Designing an antibody Fv against a DUF3301 protein

The starting design is an antibody Fv whose heavy chain lies mainly across the target's strands, while its light chain meets a helix and the C-terminal loop. The target is a DUF3301 domain-containing protein from Pseudoteredinibacter. Every structure and binding outcome here is computed rather than measured.

Target sequence: MLYTLSQWWPLLFVAVLAWYWLTAVKVKELAFQAAARRCNMEGVQLLDDSIALKVIKFQRGANGNMGFRREFAFEFTSTGNHRYQGWVIMQGSRNLSVELPPHRLQ

Starting design: VH: EVQLVESGGGLVKPGGSLKLSCTASGFDYDDLASSWVRQTPEKRLEWVAFIMYDGNDKYYPDTVKGRFTISRDNAENTLYLQMSSLKSEDTAIYYCARNEYNTFAYWGLGTTLTVSS VL: DIQMTQSPSSLSASLGGRVTITCKASQDIGDNLAWYQHKPGKGPRLLIHYADMLLPGIPSRFSGSGSGRDYSFSISNLEPEDVATYYCLQTYSFFSFGAGTKLELK

Modelled complex:
């Protein structure tokens, strides 16, 4: 049985999409873990299921490799009365930073 | 290694205006918040301004609110502090800083502002 | 709004000795406290964050402790390079520095 080029392109396309989806899911989980660690350290509570991808860019990282920069928003509270928004910045699977606003009222 | 270099300080009369700049040398990722902090002649450190990594959120203490404006140009790796309605109490050494873990982790050498008649 | 009371304002100690500096916050700051070293002609240097976590490259003779409103900073085995002014900083809500402690060698 000879396989034509037209038979291989759909499989390659599906494989690439599956790989992208799996890596995107993994990166979101890593971002959640980074946000949770930072909130625990600062004594604030990360609000469940608040993490969401807001910005995605394709850019060169510090190691010179091209990859996706993903910026996730999340919400947290210090006393339960106010919700604050923070950000997790990822380059590929690497956490570049967790950014919190400088104030926590109540 | 990241180095921060402030510029634009000098002598200004009360009521005047001045714009400070801070340029990162080495490399700088637009992944960290930035701040201005000043040291008064009495050797007290005072936070002056804070800006989020993307430039969208800015915060000031009441002592400078309405007179000072922080801004950033991430493409040029440059942080700015526009100061207006200057008072003698604003005389200080002004440091730029990059924030990490909600503290001032990296500092420049400072630039001196003197407000005097 | 958060006041930091730093003590003492100055102190002298002998080489190889130990010194302790304290900071008291006007409210509970949840270990959101940093310690800085400042020498003339240079920018401040971050030594400790989250009350007791040393930055990479900081000698282990520096230490921090405390919780709630009361925090302490200690230098053991004093060296000539430790002559500086030291500041605490609360980062729980905005930023407030202590008044500073000038350390001199006898």
């Amino acid at each position: 049985m000879l396989y034509t080029l037209s038979q291989w392109w759909p499989l390659l396309f599906v494989a690439v999409l599956a790989w992208y989806w799996l890596t995107a899911v993994k990166v979101k989980e890593l971002a959640f873990q980074a946000a949770a660690r930072r909130c625990n350290m600062e004594g604030v509570q990360l609000l469940d299921d608040s993490i969401a991808l807001k910005v995605i860019k394709f850019q060169r990282g510090a190691n010179g490799n091209m990859g996706f920069r993903r910026e996730f928003a999340f919400e947290f509270t210090s006393t339960g009365n106010h919700r604050y928004q923070g950000w997790v910045i990822m380059q590929g699977s690497r956490n570049l930073s967790v950014e919190l606003p400088p104030h926590r009222l109540q | 290694e990241v180095q921060l270099v402030e510029s634009g300080g000098g002598l200004v009369k009360p009521g005047g205006s001045l714009k400070l700049s801070c340029t990162a040398s080495g490399f700088d990722y637009d992944d960290l918040a930035s701040s201005w902090v000043r040291q008064t002649p009495e050797k007290r450190l005072e936070w002056v301004a804070f800006i989020m990594y993307d430039g969208n959120d800015k915060y000031y203490p009441d002592t400078v609110k309405g007179r000072f404006t922080i801004s950033r140009d991430n493409a040029e790796n440059t942080l700015y502090l526009q100061m207006s309605s200057l008072k003698s109490e604003d005389t200080a050494i002004y440091y730029c800083a990059r924030n990490e873990y909600n503290t001032f982790a990296y500092w420049g050498l400072g630039t001196t502002l003197t407000v005097s008649s | 709004d958060i006041q930091m009371t730093q003590s003492p304002s100055s102190l002298s100690a002998s080489l190889g000795g130990r010194v302790t500096i304290t900071c008291k916050a006007s409210q509970d700051i949840g270990d959101n406290l940093a310690w800085y070293q400042h020498k003339p002609g240079k920018g401040p240097r971050l030594l400790i964050h989250y009350a007791d976590m040393l930055l990479p490259g900081i000698p282990s003779r520096f230490s921090g402790s405390g919780s709630g409103r009361d925090y302490s900073f200690s230098i053991s085995n004093l060296e000539p390079e430790d002559v500086a002014t030291y500041y605490c900083l609360q980062t729980y809500s905005f930023f407030s520095f202590g008044a500073g402690t000038k350390l001199e060698l006898k």

Numbering is sequential along each chain. Binder residues are marked heavy or light, and unmarked residues are the target's. On the strands, heavy D30 pairs with R69, heavy D31 lies against I89 and L96, and heavy M52 and Y53 cover W87 and E99. On the helix, heavy Y101 meets R38, and light Y50 meets M41 and E42. Aromatic residues from both chains surround P102 in the loop.

1. Problem: Heavy A33 hydrogen-bonds to E99 through its backbone, heavy F50 rests on P102, and light S93 grazes the terminal loop. What follows from heavy A33->G, heavy F50->L and light S93->I? Solution: This variant is predicted to diminish binding sharply, so the start remains the running best. No reliable placement emerges. Glycine may loosen the backbone facing E99, but no mutation can be singled out.

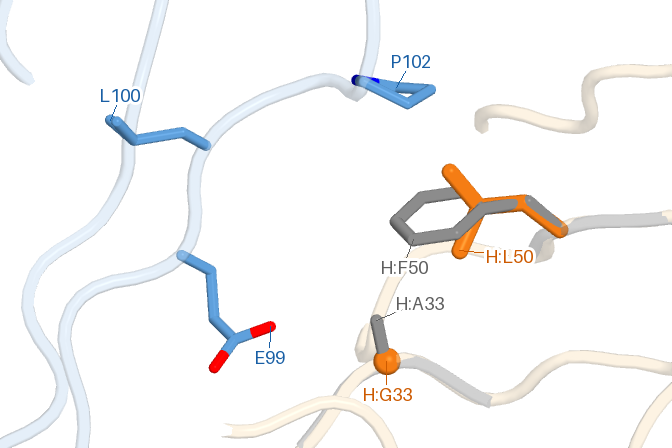
Heavy F50->L and A33->G are overlaid on the earlier pose near target E99, L100 and P102, with old side chains gray, new ones orange and target residues blue. Throughout, dashed lines are the polar contacts of just the one model drawn; the text counts only contacts that most of the models share.

2. Problem: Heavy N102 only skims R38, E42 and the terminal loop, and light Y92 brushes P102 and R104. What do heavy N102->S and light Y92->G do? Solution: Together they are predicted to boost binding, and both enter the running best. Heavy S102 hydrogen-bonds to R38 and E42. Light G92 makes a backbone bond with L105, while light F94 loses its own with P102. Smaller residues plausibly let polar groups approach more closely.

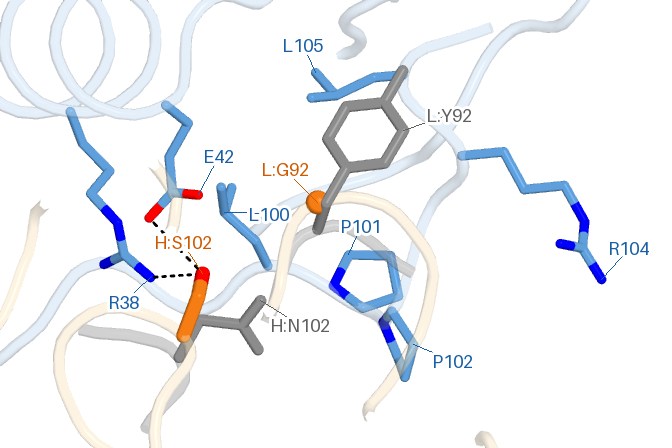
Heavy N102->S and light Y92->G appear with target R38, E42, P102, R104 and L105.

3. Problem: Light G30 grazes L105, light N32 hydrogen-bonds to the backbone of E42, and light F95 lies on P102. How do light G30->S, N32->D and F95->Y fare? Solution: Predicted binding is greatly diminished, and the variant is dropped. Light D32 puts a negative charge beside E42, and heavy D30 and D31 lose their backbone bonds to the strands. Light Y95 still covers P102, so charge repulsion is a likelier cause.

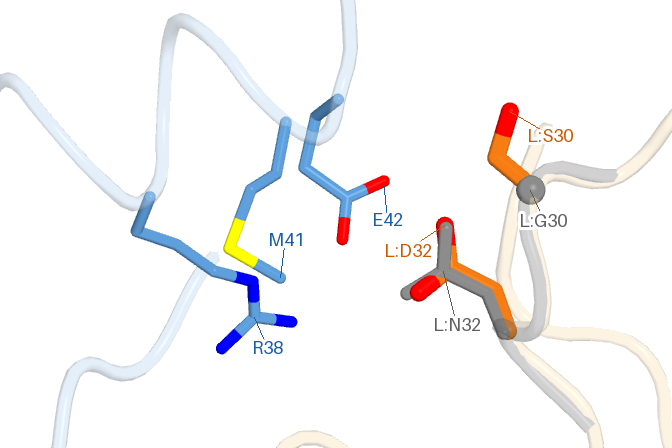
Light N32->D and G30->S are shown near target R38, M41 and E42, with the old binder overlaid on the new pose.

4. Problem: Heavy F50 covers P101 and P102, and heavy S102 bonds to R38 and E42. What happens with heavy F50->N and S102->G? Solution: The pair is predicted to diminish binding severely and is not kept. The complex has no dependable arrangement. Losing an aromatic surface at the prolines and a hydroxyl at the helix may weaken both patches at once.

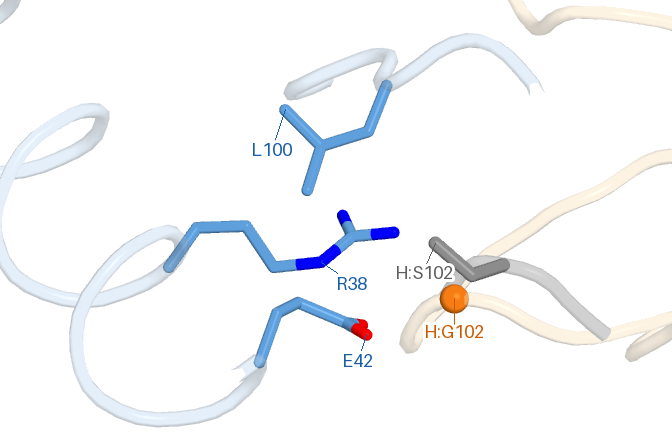
Heavy S102->G is shown beside target R38, E42 and L100.

5. Problem: Heavy Y29 has no lasting contact, while heavy S102 and light Y50 both hydrogen-bond to R38 and E42. What about heavy Y29->D, heavy S102->R and light Y50->F? Solution: Predicted binding is essentially unchanged, and the running best stands. Heavy R102 forms a salt bridge with E42 and bonds to P101 and H103, but sits near the positive R38. Light F50 stays against M41 and E42 without hydrogen bonds, and heavy D62 and light D1 pair with R104. Gains and costs may cancel.

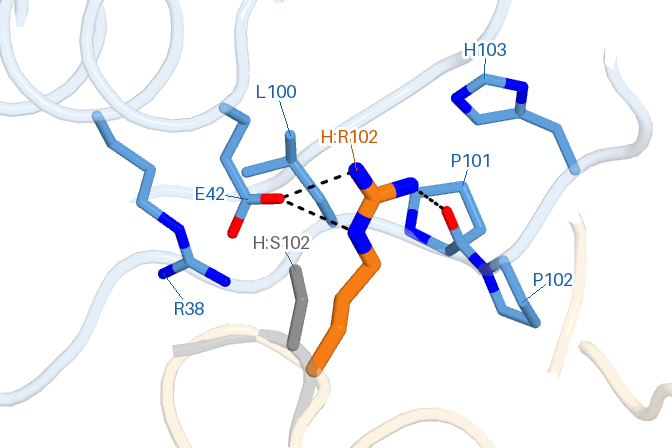
Heavy S102->R is drawn with target R38, E42 and L100 through H103.

6. Problem: Light I29 scarcely reaches L105, whose backbone bonds with light G92. Do light I29->R and G92->S matter? Solution: They are predicted to leave binding about the same, and neither is retained. Both new residues lean on L105, but the backbone bond disappears, apparently an even trade.

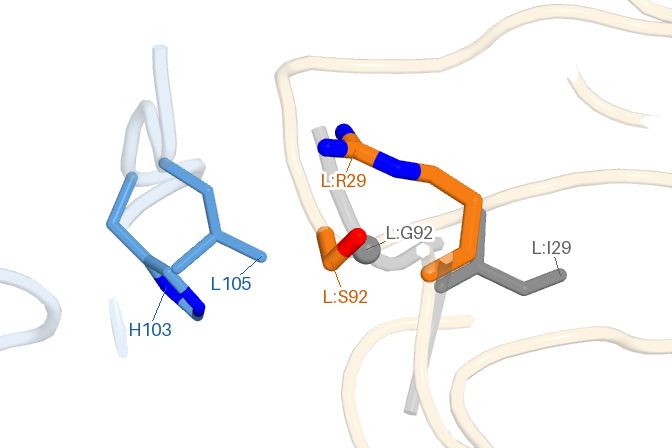
Light G92->S and I29->R appear beside target H103 and L105.

7. Problem: Heavy L32 brushes S97 and E99, while heavy Y53 hydrogen-bonds to E71 and lies across W87, I89 and E99. What comes of heavy L32->N and Y53->N? Solution: The variant is predicted to diminish binding greatly and is set aside. Heavy N53 hardly reaches W87 and I89 and makes no bond to E71. Heavy M52 also leaves L100, though heavy D28 gains a salt bridge with R69. This strand surface probably needs a ring to cover it.

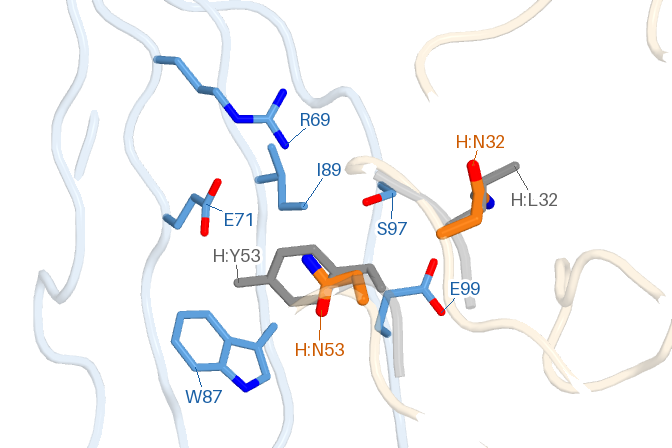
Heavy Y53->N and L32->N are shown with target E71, W87, I89, S97 and E99.

8. Problem: Heavy Y29 still lacks a steady partner, and heavy Y53 still spans E71, W87, I89 and E99. How do heavy Y29->D and Y53->P compare? Solution: Binding is predicted to diminish steeply, so the running best stays. No trustworthy pose is found. Since heavy Y29->D was tolerated in variant 5, suspicion falls on proline, which constrains the backbone and offers neither an aromatic face nor a hydrogen-bond donor.

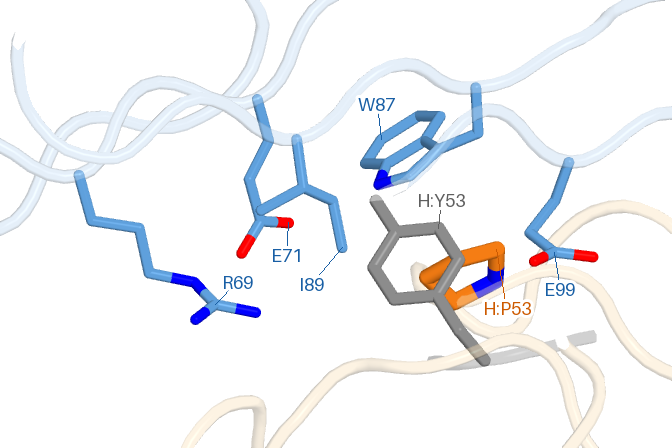
Heavy Y53->P is drawn among target R69, E71, W87, I89 and E99.

9. Problem: Heavy Y59 rests against P101 and P102, whereas heavy Y29 holds nothing consistently. What is the effect of heavy Y29->V and Y59->K? Solution: These mutations are predicted to diminish binding strongly and are discarded. The binder's position is uncertain, leaving no contacts to interpret. Prolines fit well against aromatic faces, so a flexible, charged lysine may be a poor substitute.

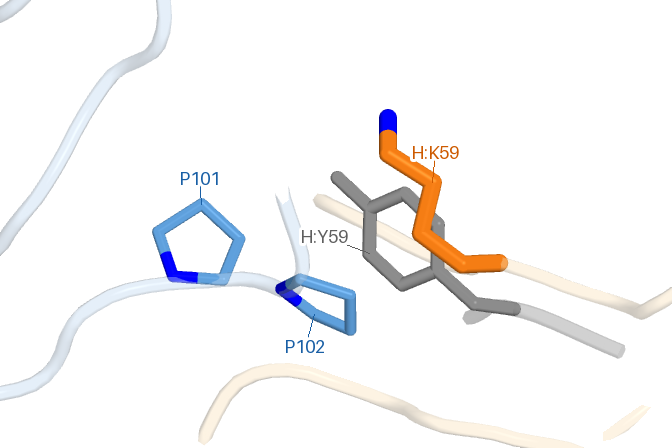
Heavy Y59->K appears next to target P101 and P102.

10. Problem: Heavy L32 skims S97 and E99, heavy F50 covers P101 and P102, and light F94 contacts P102 through R104. Where do heavy L32->Y, heavy F50->L and light F94->Y lead? Solution: Predicted binding holds level, and the running best is unchanged. Heavy Y32 remains peripheral, heavy L50 keeps P102, and light Y94 adds packing against H103. Leucine is thus tolerable at heavy 50 here, hinting that the other mutations contributed in variant 1.

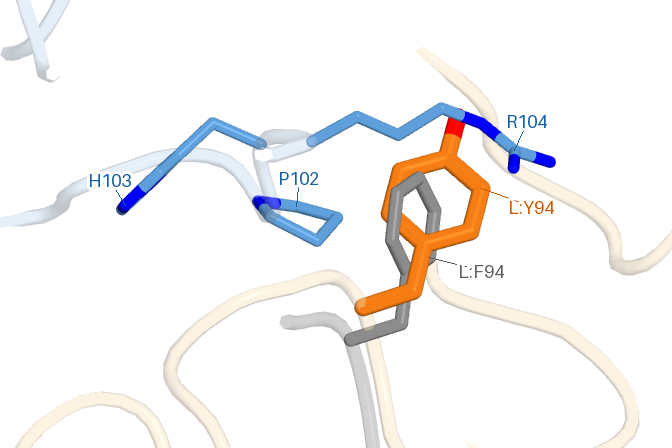
Light F94->Y is shown with target P102, H103 and R104.

11. Problem: Heavy D31 touches I89, L96 and S97, heavy M52 lies along E99 through P101, and heavy S102 bonds to R38 and E42. What results from heavy D31->R, M52->K and S102->P? Solution: The set is predicted to diminish binding drastically and is left behind. No clear binding mode emerges. Arginine may repel R69, lysine may bury a charge, and proline may distort CDR-H3, but these effects cannot be separated.

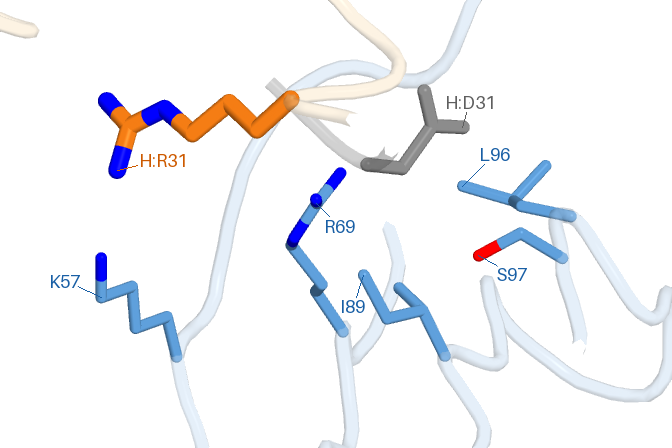
Heavy D31->R is drawn with target K57, R69, I89, L96 and S97.

12. Problem: Heavy Y53 bonds to E71 and covers W87, I89 and E99, while light F94 lies against P102 and R104 and makes a backbone bond with H103. What do heavy Y53->H and light F94->L bring? Solution: A boost in binding is predicted, making this the running best. Heavy H53 still covers W87 and I89 and hydrogen-bonds to both E71 and E99. Light L94 preserves the old contacts, heavy W47 reaches P102, and light D1 pairs with R104, although light Y50 loses its bond to R38. A compact polar ring seems to suit a hydrophobic patch flanked by acids, though either mutation may contribute.

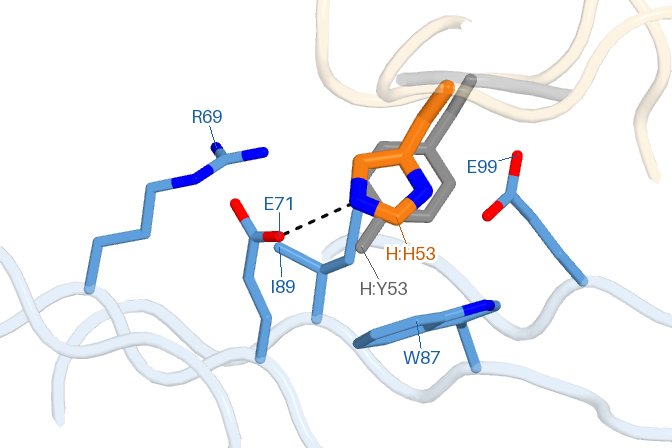
Heavy Y53->H appears among target R69, E71, W87, I89 and E99.

13. Problem: In this running best, the backbone of heavy D30 bonds to R69, heavy S102 bonds to E42, and light G92 grazes H103 and L105. How do heavy D30->P, heavy S102->D and light G92->T perform? Solution: Little change in binding is predicted, and none is carried forward. Heavy P30 keeps the backbone bond, and light T92 meets L105. Heavy D102 pairs with R38 but approaches the negative E42, while heavy D31 loses its hold on the strands. As in variant 5, a charge at heavy 102 probably attracts one helix residue and repels the other.

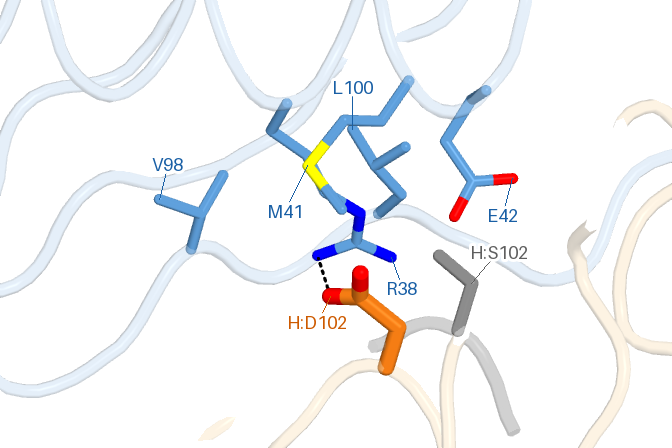
Heavy S102->D is shown near target R38, M41, E42, V98 and L100.

14. Problem: Heavy D31 now pairs with R69, touches L96 and bonds through its backbone to S97. Heavy L32 brushes S97 and E99, and heavy Y101 skims R38 and E42. What happens with heavy D31->I, L32->A and Y101->N? Solution: This variant is predicted to boost binding and becomes the running best. Heavy I31 gives up the salt bridge but nestles against I89 and L96, keeping the S97 bond. Heavy A32 and N101 stay marginal, and light Y50 regains its bond to R38. A better hydrophobic match at heavy 31 is a plausible reason, though it is not tested alone.

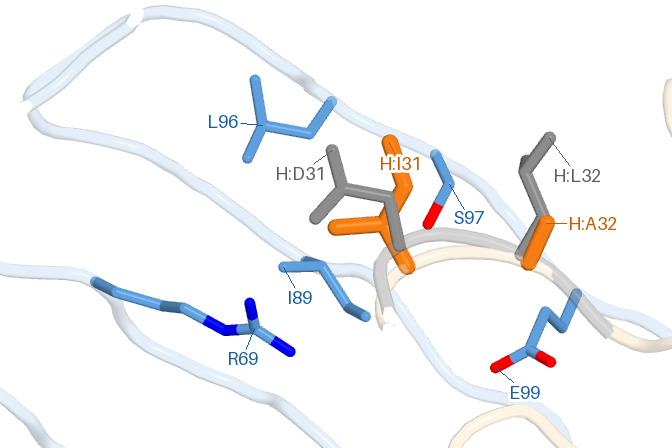
Heavy D31->I and L32->A appear with target R69, I89, L96, S97 and E99.

15. Problem: Heavy N101 lightly touches R38 and E42, and heavy S102 hydrogen-bonds to both. What do heavy N101->D and S102->T change? Solution: Predicted binding stays much the same, so the running best remains. Heavy T102 preserves the hydrogen bonds, and heavy D101 adds a salt bridge with R38. That bridge may only repay the cost of stripping water from the charges.

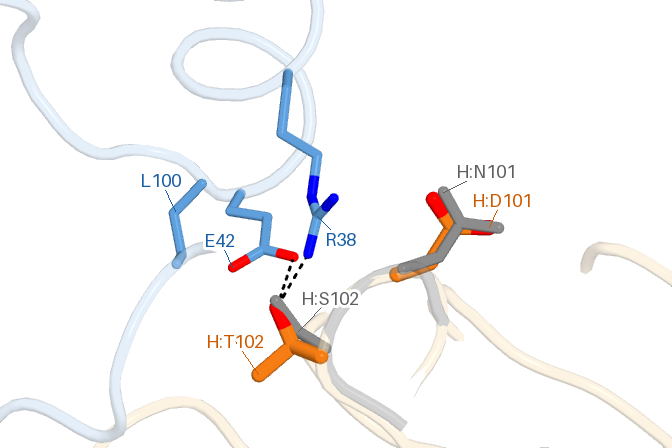
Heavy S102->T and N101->D are drawn beside target R38, E42 and L100.

16. Problem: Heavy N101 sits at the fringe of R38 and E42, and light F95 rests on P102. What follows from heavy N101->Y and light F95->Y? Solution: The pair is predicted to leave binding roughly unchanged and is not adopted. Heavy Y101 leans on R38, and light Y95 keeps P102. This suggests that heavy 101 mattered little in variant 14, and that light F95->Y was not the main liability in variant 3.

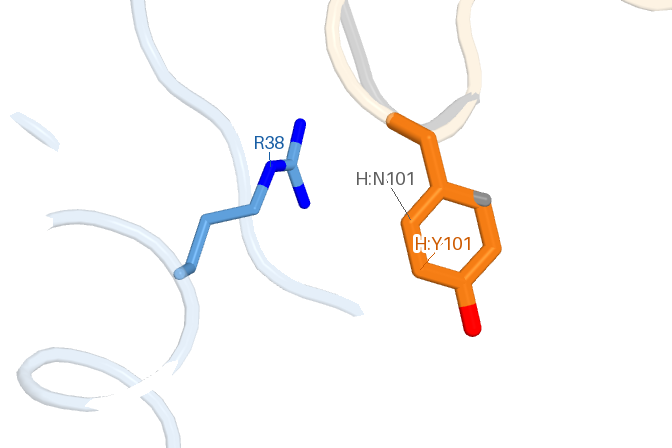
Heavy N101->Y is shown with target R38.

The overall best is variant 14, which is predicted to boost binding greatly over the start and has a well-defined modelled interface. It carries heavy D31->I, L32->A, Y53->H, Y101->N and N102->S, with light Y92->G and F94->L.

Final design: VH: EVQLVESGGGLVKPGGSLKLSCTASGFDYDIAASSWVRQTPEKRLEWVAFIMHDGNDKYYPDTVKGRFTISRDNAENTLYLQMSSLKSEDTAIYYCARNENSTFAYWGLGTTLTVSS VL: DIQMTQSPSSLSASLGGRVTITCKASQDIGDNLAWYQHKPGKGPRLLIHYADMLLPGIPSRFSGSGSGRDYSFSISNLEPEDVATYYCLQTGSLFSFGAGTKLELK

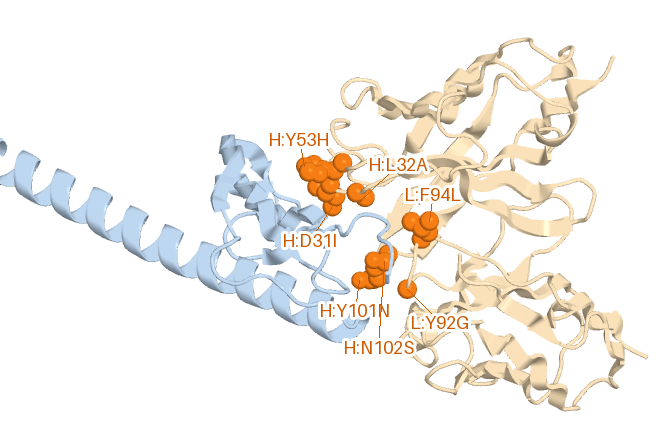
The whole final complex shows the target in pale blue and the binder in pale orange, with side chains that differ from the start as orange spheres.

What does this target want from a binder? On the strands, the predictions favor a hydrophobic side chain at heavy 31 against I89 and L96, and a polar aromatic ring at heavy 53 that covers W87 while bonding to E71 and E99. They also favor keeping heavy A33 and M52 beside E99. On the helix, they favor a small hydroxyl-bearing residue at heavy 102 between R38 and E42, with neutral light N32 nearby. Along the terminal loop, they favor aromatic or hydrophobic residues at heavy 50 and 59 and light 94 and 95 around P102, and a small residue at light 92.

Because the mutations come in groups, these preferences are inferences. The predictions argue against an acid at light 32, asparagine or proline at heavy 53, and trading the rings around the target's prolines for asparagine or lysine. Glycine or proline at heavy 102 and positive charges at heavy 31 and 52 appear only in variants with much weaker predicted binding, and added salt bridges to the helix bring no clear predicted gain.